# Nanobody edits at a helical surface of a MarR family regulator

The surface covered by the nanobody consisted of helices and adjoining loops on a MarR family transcriptional regulator from Micrococcales, and it mixed hydrophobic side chains with charged ones. All structures and outcomes described here were computed, so the effects on binding are predictions that experiments might not bear out.

Target sequence: MPGYLPLDLTLACSRFARLAARRADVGVSSVTWRVAAAIDQHGELSISAIAALENVTRPTTTTVVQRLEELGLVRRRTDPSDSRSSLVSLTELGSERLTAWRTQVGDEVEGLLAGLDAAERATLADAVDLLDRLLAEADSAPRRIPAAAPTAAGSDEGVPARPRADDR

Starting nanobody: DVQLQESGGGLVQAGGSLRLSCAASGSISSFLSMGWWRQAPGKEREFVARITSGGETSLADSVKGRFTISIDSAENTLALQMNRLKPEDTAVYYCFALDWHEYWGQGTQVTVSS

Modelled complex:
């Protein structure tokens, strides 16, 4: 029984991504993974920018970044435009570790796909292509809604969120 | 699977020195990062020191100038030289190694008496 595609797609993707992450279980939390991935995608980010992008509190973000720094996976430097804040970037080791995590997730997902026939796999490949195209179009669309930065409740405001599909 | 075994802990007077060692069941040169964390009673585990495969070291501010981390490739061990020990250094010290997974040792007790 088909439902409402925009909602059903969103929920299915979220549930699938959570399942894949749980099965991979590489000894880092999903928050740690998301922080590392955000830094990889954007290059160098402040603690505040990471917190806003990942919808995580600043104290939690600071703890995760401290852990990554202790492992040698990120480095910090003082923001030249604001001496009260730090900029965080991945080290070469951090990039290698993130790649390893992505590979582990991929290996677990391959196991989930093992029972699918060729036609079912082709359907998923087409869906991935469509999702990639939709995401690329959303990233290039102008944003009209600025985000405001809350201080406590974990709302996704302040740093612009990734564009949504309705942002055109 | 990788196993890590710490040694060298014990009781020492304040101002004294200890050298901790961590032996790995696999080649120590294959890890991306190795280090030491410690946990005092009633506290969370905290960072002490780490060394990367490229030889880059980092130490917690509380131990800089007193502790030195090193790898002995010939003995296939990670070492922590601890000098000018203080009662605050009393903790269980855990060896840590990172390749594509995280590995922890069982811990070795260090007790610094005043």
């Amino acid at each position: 029984m088909p439902g409402y595609l925009p909602l059903d797609l969103t929920l299915a993707c979220s549930r699938f991504a959570r399942l894949a992450a749980r099965r991979a279980d590489v000894g880092v939390s999903s928050v740690t993974w998301r922080v590392a991935a955000a830094i990889d995608q954007h290059g160098e980010l402040s603690i505040s920018a990471i917190a806003a992008l990942e919808n995580v509190t600043r104290p939690t973000t600071t703890t995760v970044v401290q852990r990554l720094e202790e492992l040698g996976l990120v480095r910090r430097r003082t923001d030249p435009s604001d001496s009260r804040s730090s900029l965080v970037s991945l080290t070469e080791l951090g990039s290698e570790r993130l790649t390893a995590w992505r590979t582990q997730v991929g290996d677990e997902v391959e196991g989930l796909l093992a029972g699918l026939d060729a036609a079912e796999r082709a359907t998923l490949a087409d869906a991935v292509d469509l999702l990639d195209r939709l995401l690329a179009e959303a990233d290039s669309a102008p944003r009209r809604i600025p985000a405001a930065a809350p201080t406590a409740a974990g709302s996704d405001e302040g740093v612009p969120a990734r564009p949504r599909a309705d942002d055109r | 699977d990788v196993q890590l075994q710490e040694s060298g802990g014990g009781l020492v007077q304040a101002g004294g020195s200890l050298r901790l060692s961590c032996a790995a069941s696999g080649s120590i040169s294959s890890f991306l990062s190795m280090g030491w964390w410690r946990q005092a009673p009633g506290k969370e585990r905290e960072f002490v020191a780490r060394i990367t495969s490229g030889g880059e070291t980092s130490l917690a501010d509380s131990v800089k100038g007193r502790f030195t981390i090193s790898i002995d490739s010939a003995e296939n061990t990670l070492a922590l030289q601890m000098n000018r020990l203080k009662p605050e250094d009393t903790a269980v010290y855990y060896c840590f190694a990172l390749d594509w997974h995280e590995y922890w040792g069982q811990g070795t007790q260090v007790t610094v008496s005043s």

Residues are numbered sequentially along each chain, without an antibody numbering scheme. On the target, the helical part of the site ran across Arg67 to Leu71 and Leu93 to Gln104, while loops contributed Asp25, Val26, Val28, Gly72 and Leu73. The model could not place the starting nanobody with confidence. Each round edited the binder and compared the result with the best design so far.

## Round 1: R50G

R50G, in CDR2, gave a predicted loss and was dropped. It replaced a long cationic side chain with none at all, but neither version had a dependable pose from which to read the cause.

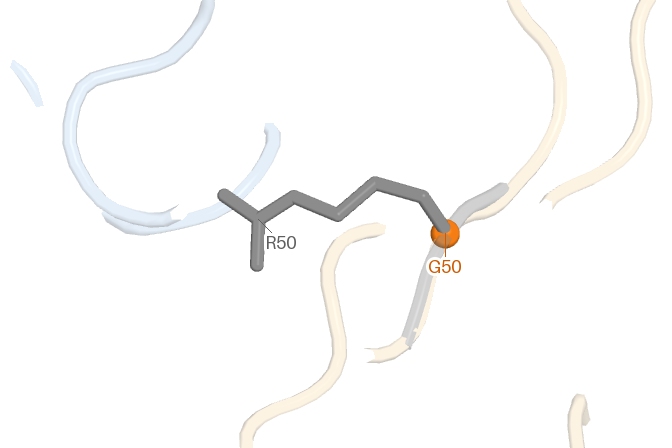
R50G, with the old binder laid onto the new pose and no target residue near enough to draw; close-ups show old side chains in gray, new ones in orange and target residues in blue. Each close-up shows one of several predicted models, with close polar atoms joined by dashes; the text counts only contacts that most of the models share.

## Round 2: L98I

With L98I in CDR3, the nanobody underperformed in silico. Isoleucine kept the size and hydrophobicity of leucine while branching closer to the backbone. Placement remained uncertain, so no contact explained the result.

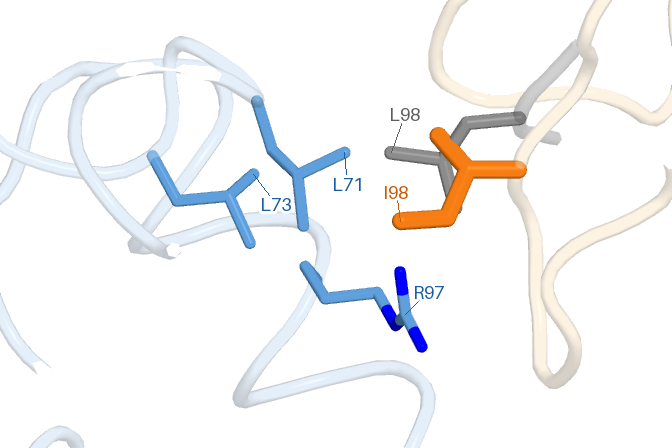
L98I with target Leu71, Leu73 and Arg97.

## Round 3: T52L

T52L made binding less likely, by the model. This CDR2 edit exchanged a small hydroxyl-bearing side chain for a larger hydrophobic one, and no reliable interface emerged.

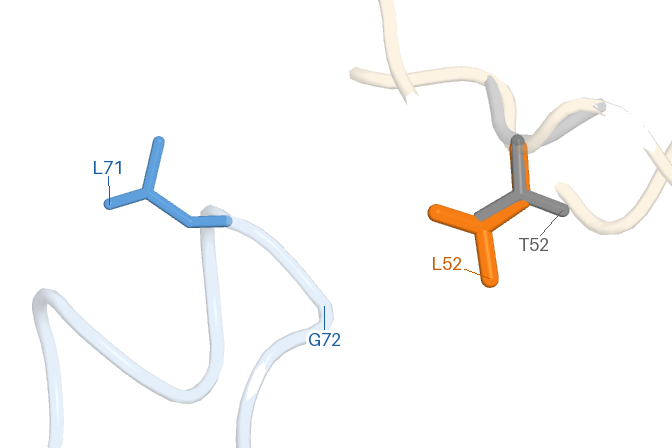
T52L with target Leu71 and Gly72, the old binder laid onto the new pose.

## Round 4: L98R

The outcome of L98R was a predicted loss. A positive charge at this hydrophobic CDR3 position left the binding mode unresolved, and leucine was retained.

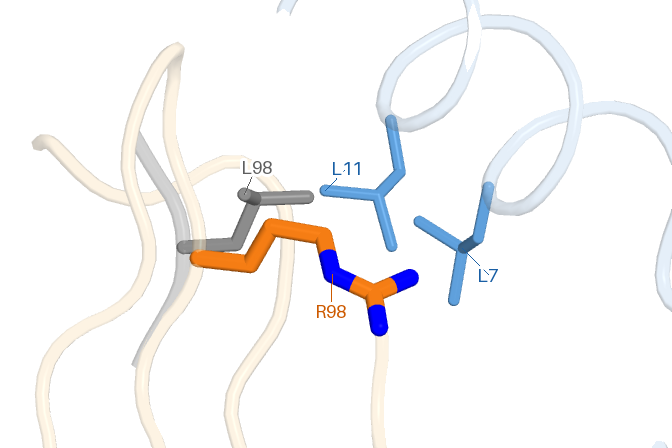
L98R with target Leu7 and Leu11, the old binder laid onto the new pose.

## Round 5: R50N

R50N underperformed the starting design in silico. The short, neutral amide could still form hydrogen bonds, but the model settled on no convincing pose for it.

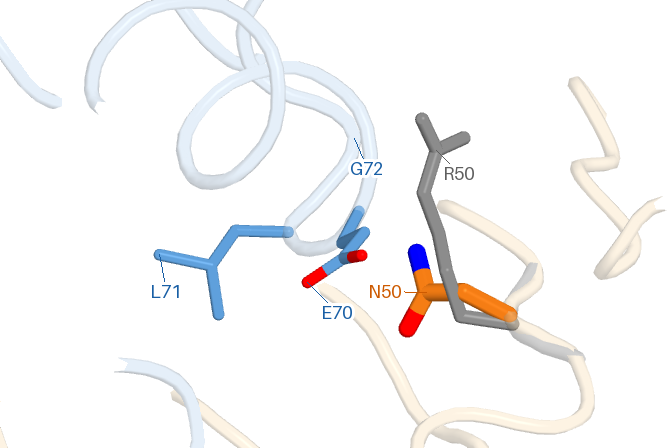
R50N with target Glu70, Leu71 and Gly72, the old binder laid onto the new pose.

## Round 6: H101F

After H101F, the model judged the nanobody less likely to bind. The CDR3 residue kept an aromatic ring and lost its polar nitrogens, with no trustworthy contacts on either side of the comparison.

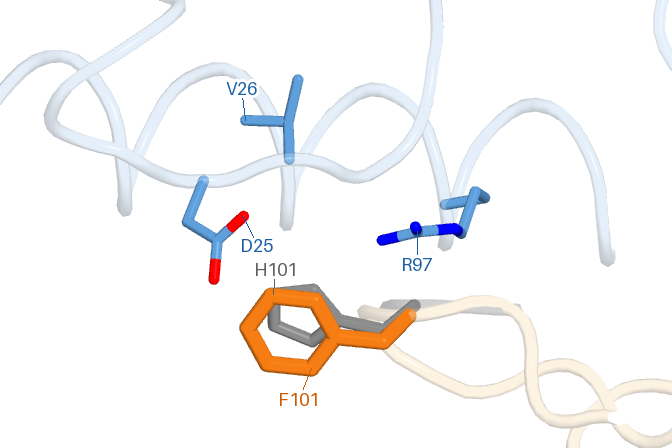
H101F with target Asp25, Val26 and Arg97, the old binder laid onto the new pose.

## Round 7: R50L

R50L brought a predicted loss. Hydrophobic leucine thus joined glycine and asparagine in falling short of arginine, although the uncertain poses did not show why. The starting nanobody remained the best design so far.

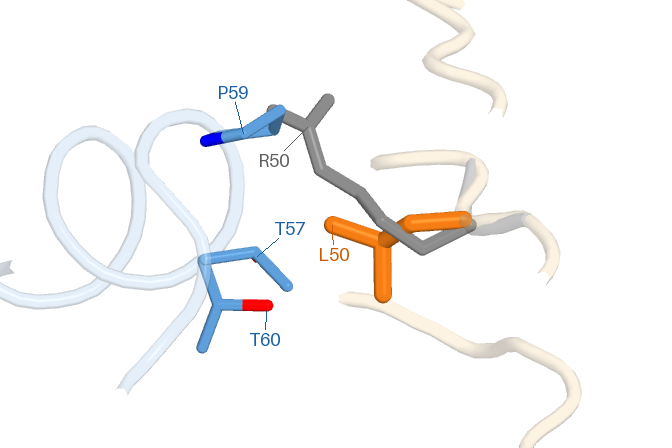
R50L with target Thr57, Pro59 and Thr60, the old binder laid onto the new pose.

## Round 8: S53R

S53R, in CDR2, produced a large predicted gain and was carried forward. The serine version had lacked a dependable pose, whereas the nanobody now docked with Arg53 forming a salt bridge to target Glu96. Arginine offered both the reach and the charge that serine lacked, and this pairing plausibly anchored the binder in one orientation.

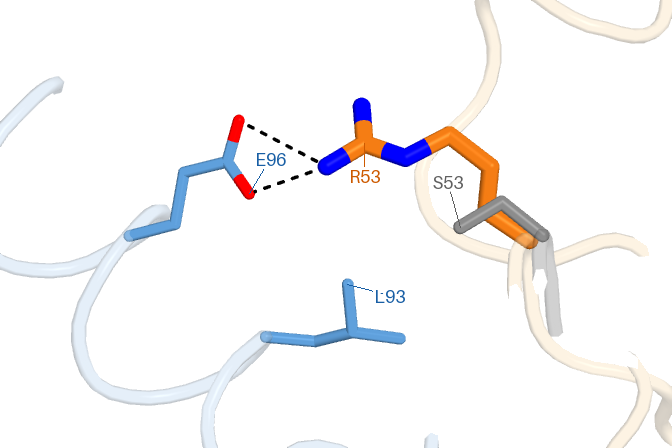
S53R with target Leu93 and Glu96.

## Round 9: W100I

The W100I variant outperformed the best design so far in silico and replaced it. In CDR3, Trp100 had rested against target Ala100 and Gln104, with a backbone hydrogen bond to target Arg97. Ile100 preserved these interactions and also met target Val26 and Trp101. The pose shifted, and binder His101 came against Val26 as well. A compact aliphatic side chain probably let the loop settle into this largely nonpolar patch better than the bulky indole had.

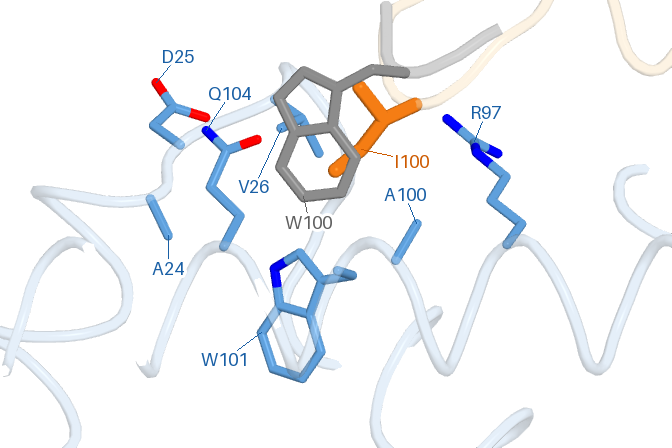
W100I with target Val26, Arg97, Ala100, Trp101 and Gln104 among the residues drawn.

## Round 10: F96N

F96N caused a large predicted loss and was discarded. Phe96, at the base of CDR3, had lain against target Leu71, and with asparagine the pose became unreliable. A small polar amide was presumably a poor substitute for the ring covering that leucine.

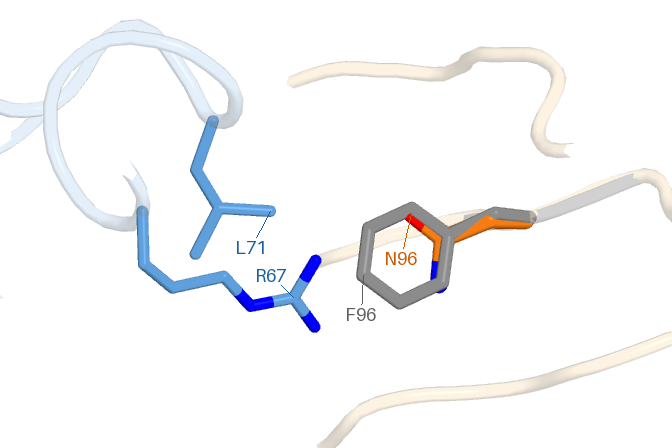
F96N with target Arg67 and Leu71, the variant laid onto the earlier design's pose.

## Round 11: L98V

By the model, L98V left the nanobody far less likely to bind. Leu98 had been seated against target Leu71, Leu73 and Arg97, while the valine variant could not be placed with confidence. Valine was shorter, but the equally sized isoleucine had also fallen short in the starting design, as had arginine. This suggested a need for leucine's particular shape as well as its hydrophobicity.

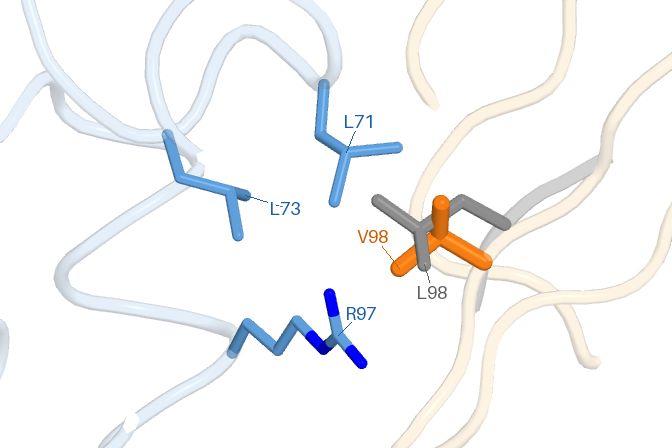
L98V with target Leu71, Leu73 and Arg97.

## Round 12: E102A

E102A underperformed by a wide margin in silico. Glu102 in CDR3 had formed salt bridges with target Arg67 and Arg97. Alanine removed the carboxylate and the pose lost its definition, probably because the two arginines no longer had this acidic partner.

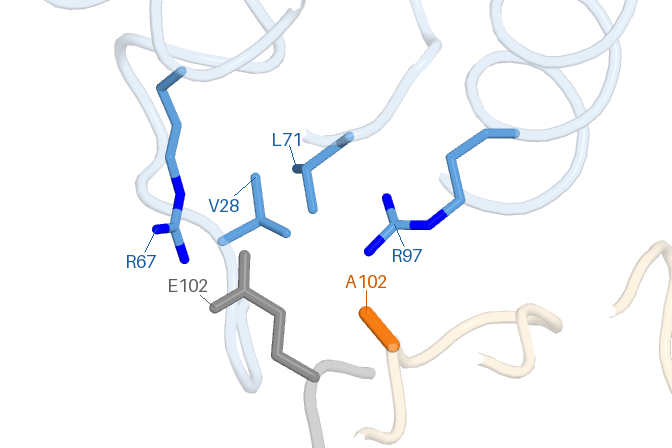
E102A with target Val28, Arg67, Leu71 and Arg97.

## Round 13: H101R

H101R yielded a predicted gain and joined S53R and W100I in the best design so far. Arg101 lay against target Val26, as the histidine had, while binder Glu102 lost its salt bridge to Arg97 and kept the one to Arg67. These contacts did not account for the improvement. Attraction to nearby target Asp25 was conceivable, and would fit the earlier loss with neutral phenylalanine, but no such salt bridge appeared.

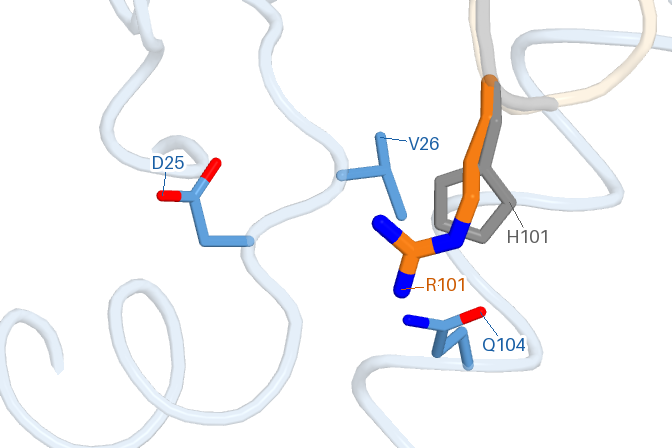
H101R with target Asp25, Val26 and Gln104, the old binder laid onto the new pose.

## Round 14: E102Q

A large predicted loss followed E102Q, and glutamate was retained. The salt bridge to target Arg67 was no longer possible, and the model became unsure of the pose. Glutamine nearly matched glutamate in size and could still form hydrogen bonds, so this result and that of alanine pointed to the negative charge as the requirement.

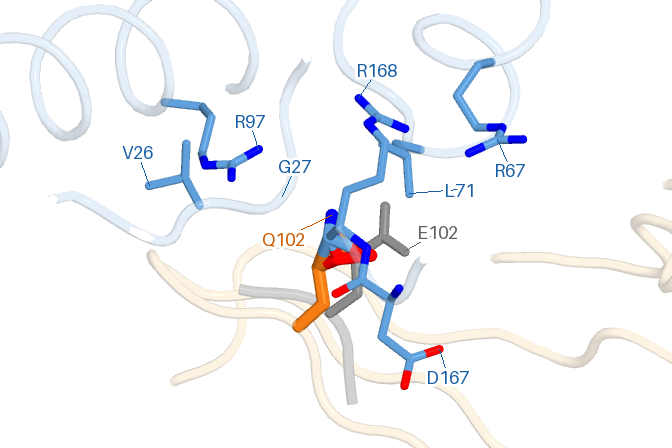
E102Q with target Val26, Arg67, Leu71 and Arg97 among the residues drawn.

## Round 15: R50H

With R50H, binding became much less likely, by the model. Arg50 had formed hydrogen bonds to the backbone of target Glu69 and Glu70 while lying against Leu71, and histidine gave no dependable pose. Arginine probably served by carrying several hydrogen-bond donors on a chain long enough to reach those carbonyls. Histidine lacked that combination, as did the glycine, asparagine and leucine tried earlier.

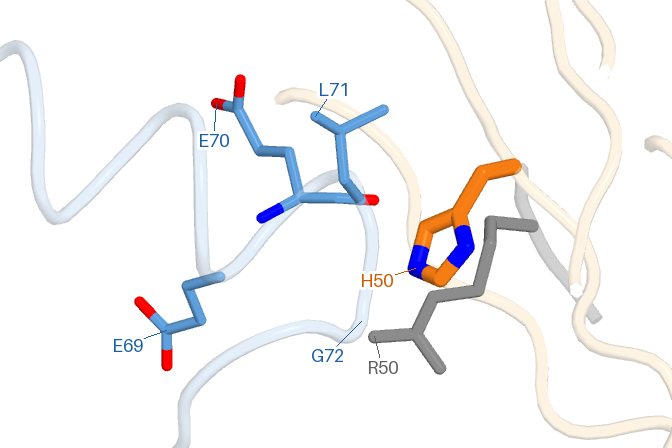
R50H with target Glu69, Glu70, Leu71 and Gly72.

## Round 16: I100N

I100N underperformed in silico and was not kept. Asn100 maintained the backbone hydrogen bond to target Arg97 and the contact with Gln104, but lost isoleucine's packing against target Val26, Ala100 and Trp101. Binder Leu98 also parted from Arg97. Read alongside the tryptophan result, this suggested that the position needed a side chain that was both nonpolar and moderate in size.

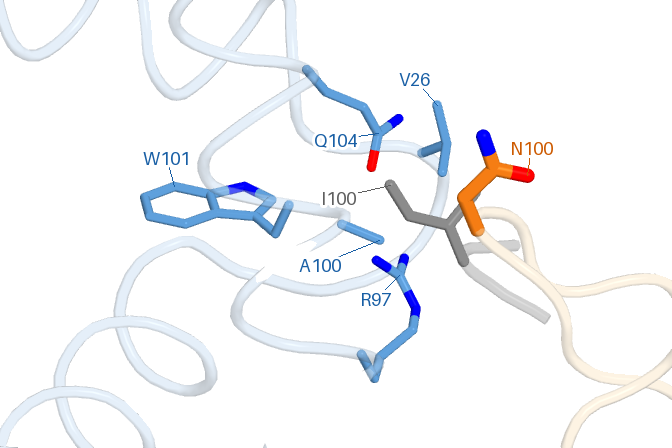
I100N with target Val26, Arg97, Ala100, Trp101 and Gln104.

## The design carrying S53R, W100I and H101R

The best design overall combined these three edits. It far outperformed the starting nanobody in silico, although its predicted interface carried only moderate confidence.

Final sequence: DVQLQESGGGLVQAGGSLRLSCAASGSISSFLSMGWWRQAPGKEREFVARITRGGETSLADSVKGRFTISIDSAENTLALQMNRLKPEDTAVYYCFALDIREYWGQGTQVTVSS

Several unedited binder residues completed the interface. In CDR1, Leu32 rested on target Glu96 and Arg97, and Ser33 formed a hydrogen bond to the backbone of Leu71. Framework Trp37 covered target Arg67 and Leu71, while framework Phe47 met Glu70. Binder Thr52 lay against target Leu93, and Asp99 made a backbone hydrogen bond to target Arg97.

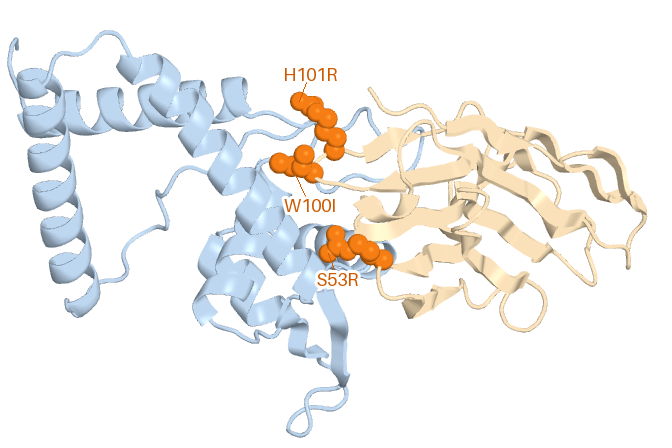
The whole final complex, with the target in pale blue, the binder in pale orange and side chains that differ from the start as orange spheres.

## What the predictions favored at this surface

The predictions favored hydrophobic packing flanked by well-placed charges. Target Leu71 was the centre of that packing, best served by the ring of binder Phe96 and by Leu98, which also reached Leu73. The patch formed by target Val26, Ala100 and Trp101 preferred isoleucine at binder position 100. Around these contacts, the model favored Arg53 opposite target Glu96, acidic Glu102 opposite target Arg67, and Arg50 reaching the backbone of target Glu69 and Glu70. Arginine was also preferred at binder position 101, for reasons that stayed unclear.

The changes to avoid, by the same predictions, were neutralizing Glu102, shortening Arg50, placing a small polar residue at binder position 96 or 100, and restoring the bulky tryptophan at 100. Even conservative replacements of Leu98 were disfavored.